Interviewer: The target is a phosphotransferase from the Telluria group: MTSVPPSPVFHVIDPAVLLEAAAGNQEIALLLSHTYIDSAPATYARLQQGLQLGDFSAIASQSHALKGMTMLIGAKELTSLLQEMEQAARQRQRLALAEQRLTVLYPAVFEEMQLSIAHSTPGNHA

The starting antibody Fv, numbered sequentially along each chain, is: VH: QVQLQQSGPELVRPGVSVKISCKGSGYITIYDYFHWVKQSHAESLEWIGVIQLENGNTNYNQKFKDKATMTVDISSSTAYLELARLTSEDSAIYYCARGRTPITFFNYWGQGTLVTVSS VL: DIVMTQTPKFLLVSAGDKVTITCKASQSIDRFLTWYQQKPGQSPKLLIYYTSYRRAGVPDRFTGSGYGTDFTFTISTVQAEDLAVYFCQQLYSNPLTFGGGTKVEIK

Backbone model:
Amino acid sequence: MTSVPPSPVFHVIDPAVLLEAAAGNQEIALLLSHTYIDSAPATYARLQQGLQLGDFSAIASQSHALKGMTMLIGAKELTSLLQEMEQAARQRQRLALAEQRLTVLYPAVFEEMQLSIAHSTPGNHA
Amino acid sequence: QVQLQQSGPELVRPGVSVKISCKGSGYITIYDYFHWVKQSHAESLEWIGVIQLENGNTNYNQKFKDKATMTVDISSSTAYLELARLTSEDSAIYYCARGRTPITFFNYWGQGTLVTVSS
Amino acid sequence: DIVMTQTPKFLLVSAGDKVTITCKASQSIDRFLTWYQQKPGQSPKLLIYYTSYRRAGVPDRFTGSGYGTDFTFTISTVQAEDLAVYFCQQLYSNPLTFGGGTKVEIK
Repeated sequence: MTSVPPSPVFHVIDPAVLLEAAAGNQEIALLLSHTYIDSAPATYARLQQGLQLGDFSAIASQSHALKGMTMLIGAKELTSLLQEMEQAARQRQRLALAEQRLTVLYPAVFEEMQLSIAHSTPGNHA
Repeated sequence: QVQLQQSGPELVRPGVSVKISCKGSGYITIYDYFHWVKQSHAESLEWIGVIQLENGNTNYNQKFKDKATMTVDISSSTAYLELARLTSEDSAIYYCARGRTPITFFNYWGQGTLVTVSS
Repeated sequence: DIVMTQTPKFLLVSAGDKVTITCKASQSIDRFLTWYQQKPGQSPKLLIYYTSYRRAGVPDRFTGSGYGTDFTFTISTVQAEDLAVYFCQQLYSNPLTFGGGTKVEIK
């Protein structure tokens, strides 16, 4: 009896978008994935702080910054959510449901990125 | 990738305190949150609270506010749960779990720490 | 506190059967509902988040649906390794509350 690990099914990222952003180069796609993992937490923490303090300028700027990262990894739902939050913050409005969705969607995207890296690492089998 | 290693079982008498630990390893950042969950019986899970690794900021379930104290040690990526003035009702398995935000799903759980309060 | 009422409490089924578990919230939680599996002697394991998003690596036989106050978890063809207690948890507001659990046993 042999068991082949299933390929991950991604719900909140799109590896095809990431690969296209890397011009089809798997090594560059992996680099972009690591760049997301390394950079997104600090940006998200600043966004969270802006939300906690009601700092609309920080909310707008950090939503914009994180959105730039999420676009590269094909995280369509999170990207759209960050766009809504950025626009609302520029109008000095809070979107309570959108902010609450962020607390689930950001961790989901982050976990799928980590799994994507693990699946793509040399020595892993597809 | 992420592992949460909890301290071993505790057998204690009523009235004392215990402090249990949860050491994170693998991909843990200072922006991560540690949650604590009590399991009294196979069908009873209760959220105790959450603590942020970076700054020690906490949010407690009010039910546990006078029972539990959560702390962290940033340098070792370790979260602690102290349970005070133990009674038999505190006998349970205590889990730590990691979340990326204060209100989110728990994608990684520790193995659990059994606390038994025996008179 | 948001009360999560999970039914049934217990299911005894045969391999290949469909399992359906429901969670009802005492107020709307939108889609902020999570399902965990806890096998005997193990920690809970995340299966489904945000009502219907299956964690990567979780088999297709596990599905979730619902909105607002009424949520359903389904195992389309239960297998022997699915013997576990299943919990829902709301992620809408603190305190983060769990359902009472459903024990699934396989004949």

Designer: All structures and effects here are model predictions, untested by experiment.

Interviewer: How does heavy T101Y + light F32Y fare?

Designer: It ranks far lower, with no reliable pose. Originally, heavy Thr101 in CDR-H3 fits against target Tyr44, Thr103 and Pro107, while light Phe32 in CDR-L1 covers target Leu97, Gln100, Arg101 and Val104. Either larger side chain could crowd its site.

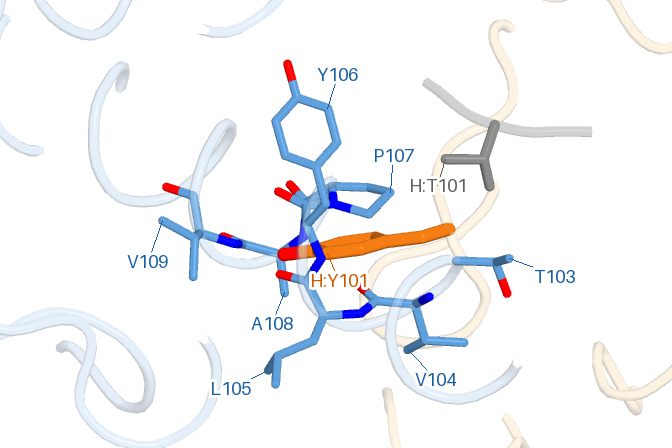
Heavy T101Y overlaid on the earlier pose near target Thr103 and Pro107, with the old side chain gray, the new orange and the target blue. These views use one predicted model apiece and draw its polar contacts as dashes; a bond that most other predictions lack is treated as absent in the text.

Interviewer: And heavy T104P + light Y92R?

Designer: The calculation strongly disfavors it and cannot place it confidently. Heavy Thr104 in CDR-H3 hydrogen-bonds to the target's Thr103 backbone, which proline cannot do. Light Tyr92 in CDR-L3 rests on target Gln100, so either change may be responsible.

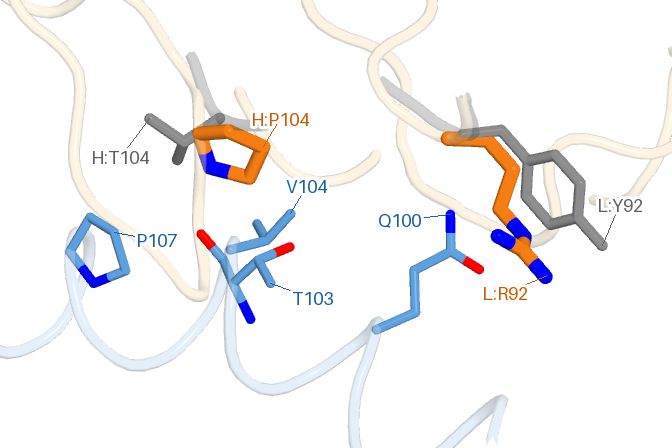
Heavy T104P + light Y92R overlaid on the earlier pose near target Gln100 and Thr103.

Interviewer: What about light L91I?

Designer: It ranks higher and becomes the reference. This CDR-L3 leucine only grazes target Gln100, whereas isoleucine packs against target Val104. Branching nearer the backbone probably suits that hydrophobic surface.

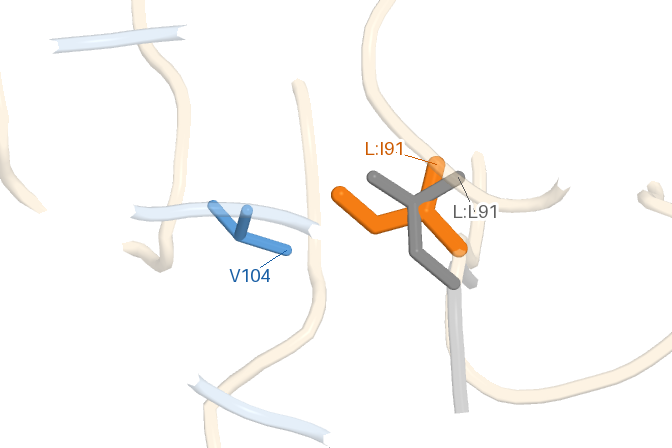
Light L91I beside target Val104.

Interviewer: Heavy F105Y?

Designer: Predicted binding is weaker. The CDR-H3 phenylalanine lies on target Val104, Pro107 and Ala108. Tyrosine trades the Ala108 packing for a hydrogen bond to its backbone, which may not repay putting a hydroxyl in a nonpolar patch.

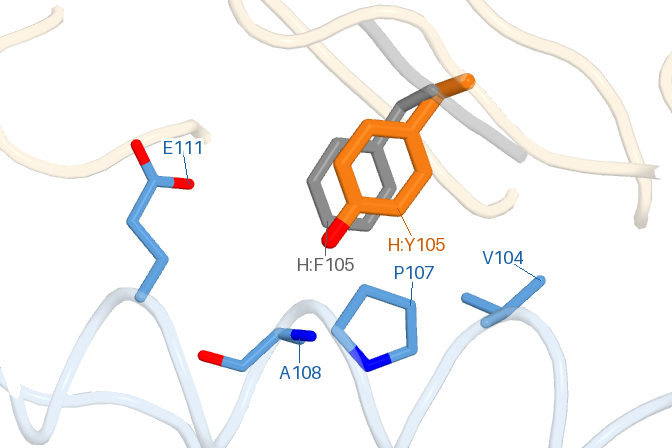
Heavy F105Y with target Val104, Pro107 and Ala108.

Interviewer: What happens with heavy T101I + F105S?

Designer: It ranks much worse, without a dependable pose. Isoleucine removes the hydroxyl that bonds to the target's Thr103 backbone, and serine offers little to cover target Val104 and Pro107. Either could explain it.

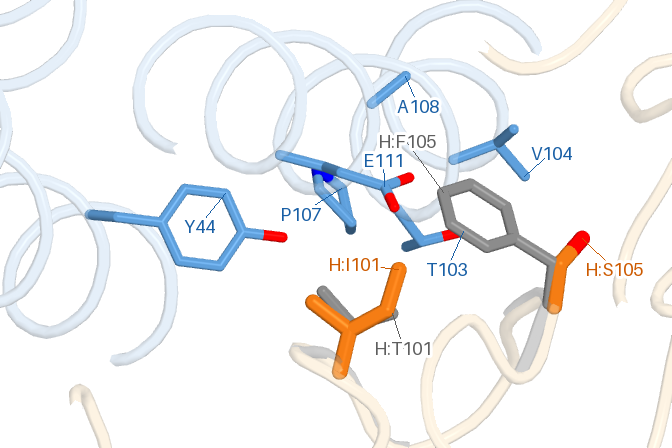
Heavy T101I + F105S overlaid on the earlier pose near target Thr103, Val104 and Pro107.

Interviewer: And light Y49A?

Designer: This is expected to be a much weaker binder, and its placement is uncertain. The framework tyrosine sits against target Ala108. Removing the ring probably leaves a gap or unsettles neighboring loops.

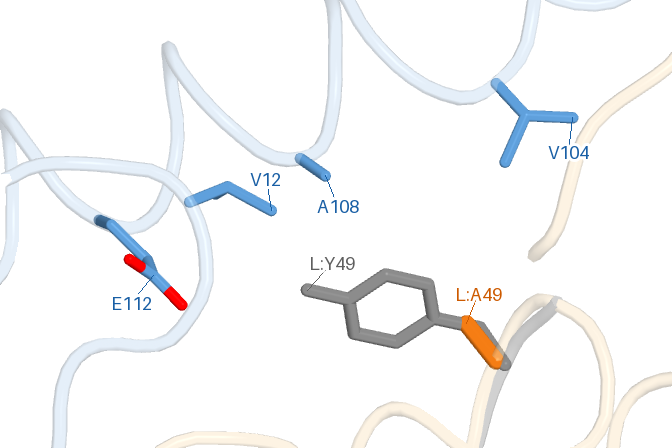
Light Y49A overlaid on the earlier pose near target Ala108.

Interviewer: How about heavy T101S + light Y50I?

Designer: The calculation favors it, making it the reference. Serine gives up packing on target Tyr44 and Pro107 but adds hydrogen bonds to target Tyr44 and Thr103. In CDR-L2, isoleucine keeps tyrosine's contact with target Val104 while losing its hydrogen bond to target Arg101. Light Arg31 also gains a salt bridge to target Glu77, so the credit is hard to assign.

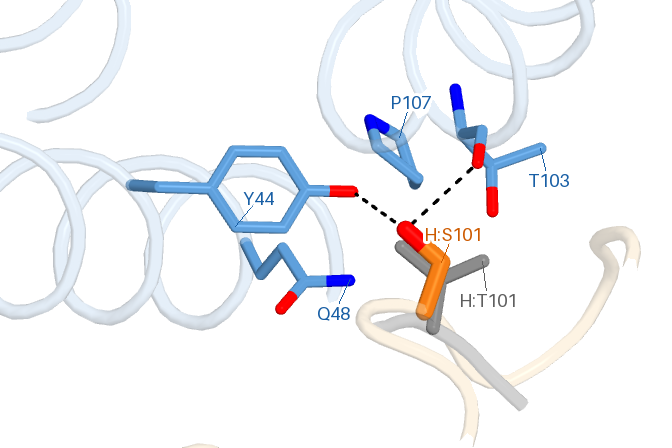
Heavy T101S with target Tyr44, Gln48 and Thr103.

Interviewer: Heavy R100M?

Designer: The ranking is essentially unchanged, so arginine stays. Both side chains pack against target Pro107 and Phe110 from CDR-H3. Methionine loses a hydrogen bond to target Gln114, perhaps offsetting a better hydrophobic match.

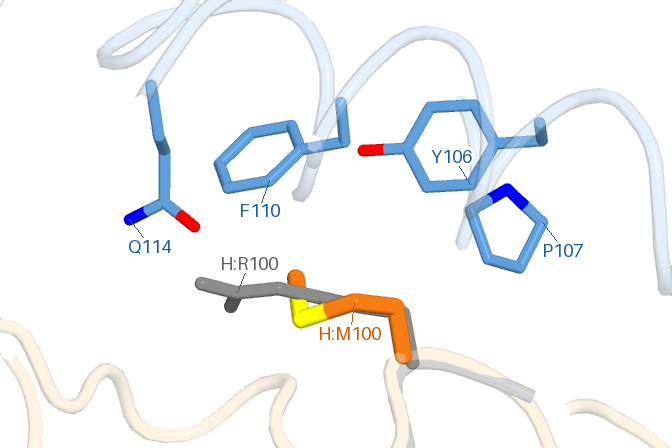
Heavy R100M with target Pro107, Phe110 and Gln114.

Interviewer: What about heavy E54L + light I50Y?

Designer: It ranks better and carries forward. The restored tyrosine hydrogen-bonds to target Arg101 and packs against it as well as Val104, though the light Arg31 salt bridge disappears. Heavy position 54, in CDR-H2, makes no lasting contact with either side chain. Tyrosine is the more visible explanation, but leucine may contribute indirectly.

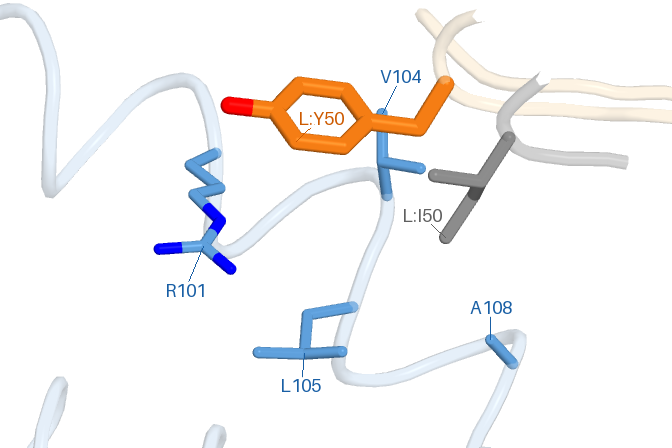
Light I50Y with target Arg101 and Val104.

Interviewer: And light Y50D?

Designer: Predicted binding is far weaker, with no trustworthy pose. Aspartate might seem a partner for target Arg101, but it probably cannot replace the cover that tyrosine or isoleucine gives target Val104.

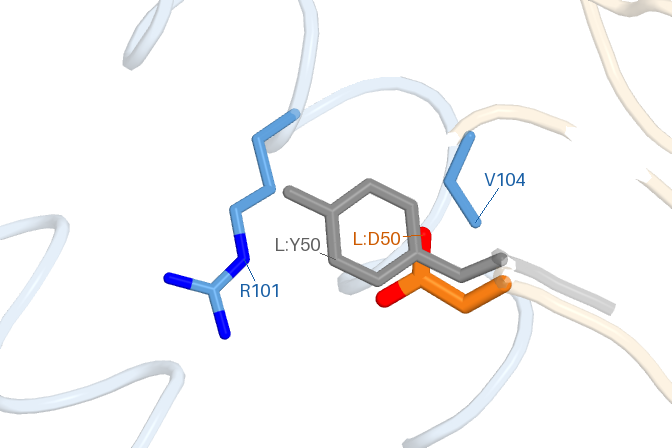
Light Y50D overlaid on the earlier pose near target Arg101 and Val104.

Interviewer: How does heavy R100M do on this reference?

Designer: It ranks higher and is kept. Here arginine has no hydrogen bond to target Gln114 to lose, and methionine adds target Tyr106 to the packing on Pro107 and Phe110. A substitution's value apparently depends on its surroundings.

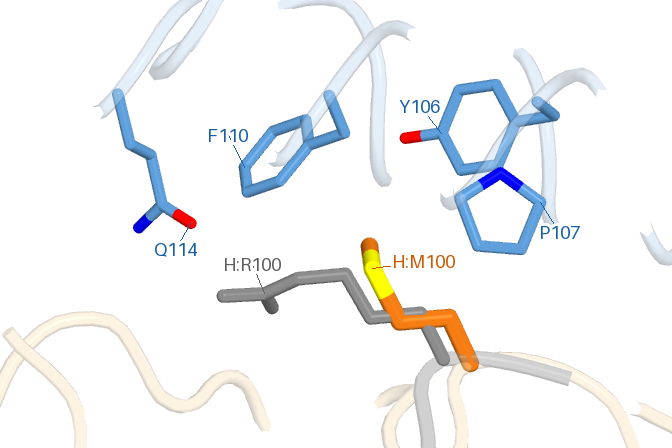
Heavy R100M with target Tyr106, Pro107 and Phe110.

Interviewer: Heavy T104D + light Y50T?

Designer: The mutant is strongly disfavored, with no convincing placement. Aspartate cannot donate threonine's hydrogen bond to the target's Thr103 backbone, and threonine offers target Arg101 and Val104 much less surface than tyrosine. The two effects cannot be separated.

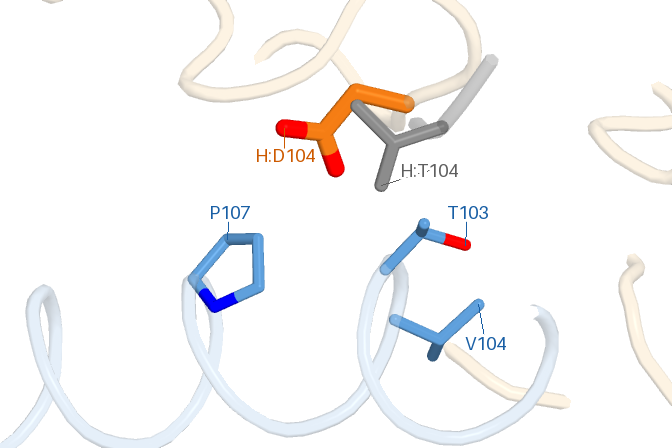
Heavy T104D with target Thr103, Val104 and Pro107.

Interviewer: What about heavy Y27F?

Designer: It ranks about level and is not kept. Either ring at this CDR-H1 position contacts target Ile37 and Gln114, and phenylalanine adds a backbone hydrogen bond to the latter. The hydroxyl seems dispensable.

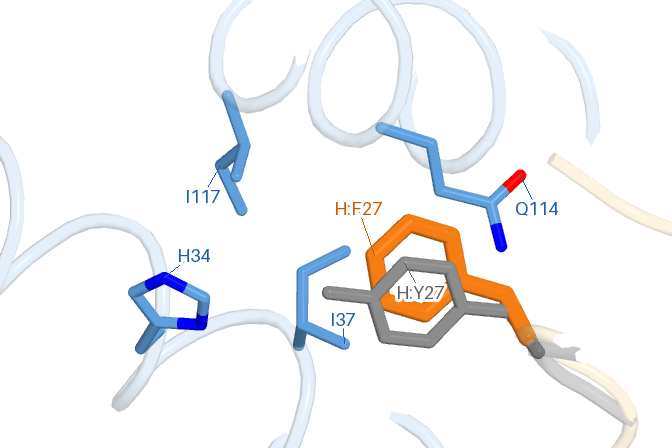
Heavy Y27F with target Ile37 and Gln114.

Interviewer: And light D30E + F32W?

Designer: It ranks far worse. Both acidic residues merely brush target Leu97 from CDR-L1. Tryptophan keeps target Gln100, Arg101 and Val104 but loses Leu97, while light Tyr50 stops packing against Arg101. The bigger ring may disturb its neighbors, though glutamate could share the blame.

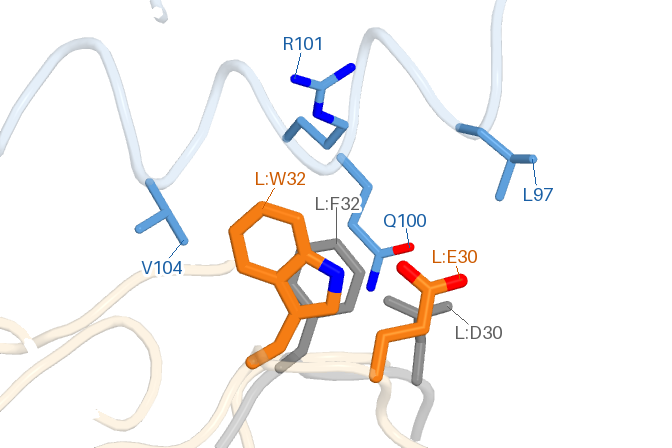
Light D30E + F32W with target Leu97, Gln100, Arg101 and Val104.

Interviewer: Heavy Y27G + light Y92L?

Designer: Predicted binding hardly changes, so the reference stands. Glycine gives up packing on target Ile37 and Gln114, and leucine loses close contact with target Gln100. New hydrogen bonds, from heavy Ile103's backbone to Gln100 and heavy Tyr108 to target Glu111, may compensate.

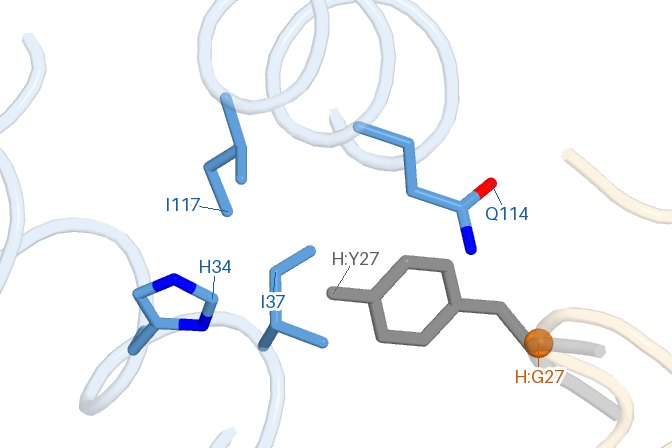
Heavy Y27G with target Ile37 and Gln114.

Interviewer: How about heavy Q52Y + F105M?

Designer: This is expected to be a stronger binder and becomes the reference. In CDR-H2, glutamine has no steady contact and tyrosine just skims target Ala45. Methionine keeps target Val104 and Pro107 but leaves Ala108. Heavy Ser101 gains a hydrogen bond to target Gln48, and heavy Tyr108 to target Glu111. Flexible methionine may let the loop settle, but neither substitution is isolated.

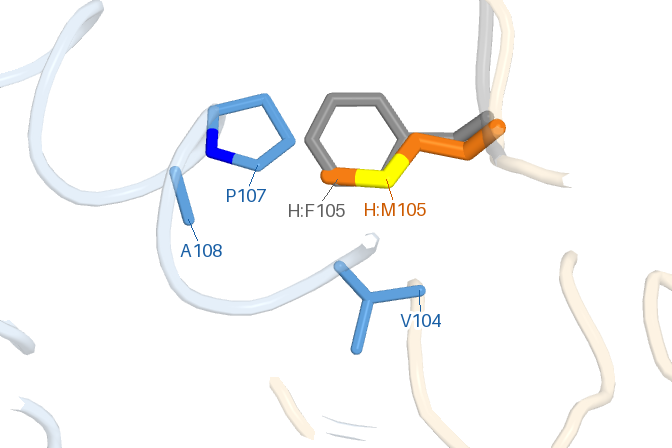
Heavy F105M with target Val104, Pro107 and Ala108.

Interviewer: And heavy Y27R + light I91Q?

Designer: It ranks much lower. Arginine keeps target Gln114 but loses Ile37, while glutamine loses isoleucine's backbone hydrogen bond to target Gln100. Heavy Ser101's bonds to target Tyr44 and Gln48 also vanish. Since the glycine mutant tolerates losing Ile37, the added charge or the glutamine is a likelier cause.

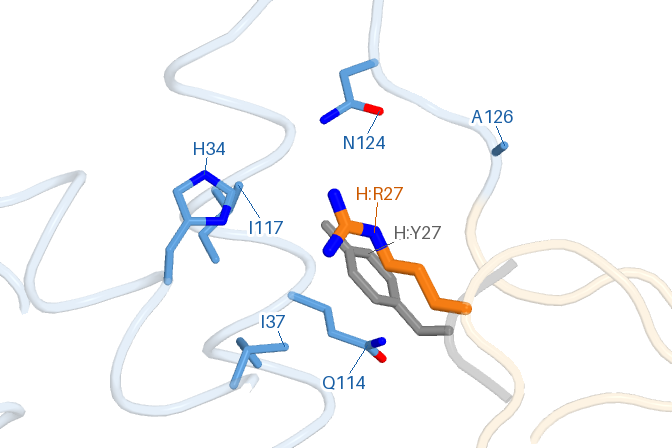
Heavy Y27R with target Ile37 and Gln114.

Interviewer: Which design comes out best?

Designer: The one with heavy Q52Y + E54L + R100M + T101S + F105M and light L91I. It ranks far above the start, with a confidently predicted interface: VH: QVQLQQSGPELVRPGVSVKISCKGSGYITIYDYFHWVKQSHAESLEWIGVIYLLNGNTNYNQKFKDKATMTVDISSSTAYLELARLTSEDSAIYYCARGMSPITMFNYWGQGTLVTVSS VL: DIVMTQTPKFLLVSAGDKVTITCKASQSIDRFLTWYQQKPGQSPKLLIYYTSYRRAGVPDRFTGSGYGTDFTFTISTVQAEDLAVYFCQQIYSNPLTFGGGTKVEIK

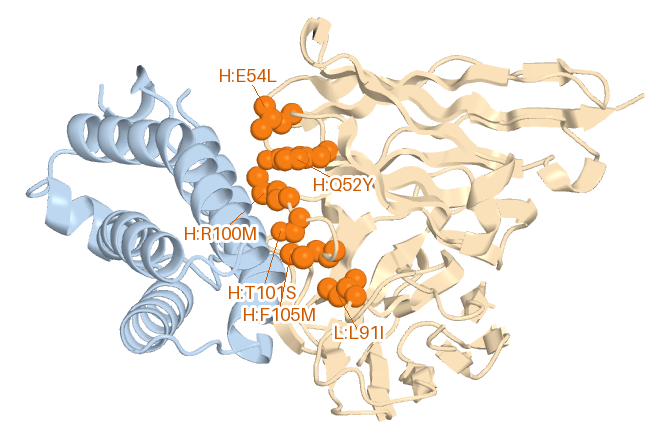
The final complex, with the target pale blue, the binder pale orange and changed side chains as orange spheres.

Interviewer: What does this target want from a binder?

Designer: The predictions favor hydrophobic cover along the target helix bearing Val104, Pro107, Ala108 and Phe110, supplied by heavy Met100 and Met105 and light Tyr49 and Tyr50. They favor small hydroxyl side chains at heavy 101 and 104, bonding around target Tyr44, Gln48 and Thr103. Light Phe32 and Ile91 suit the area around target Gln100, and light Arg55 pairs with target Glu111. Heavy 27 appears to need no ring.

The calculation disfavors removing the light Tyr49 ring, aspartate at light 50 and tyrosine at heavy 105. Judging only from paired substitutions, it also argues against enlarging heavy 101 or light 32, replacing heavy Thr104 with proline or aspartate, and making light 91 polar.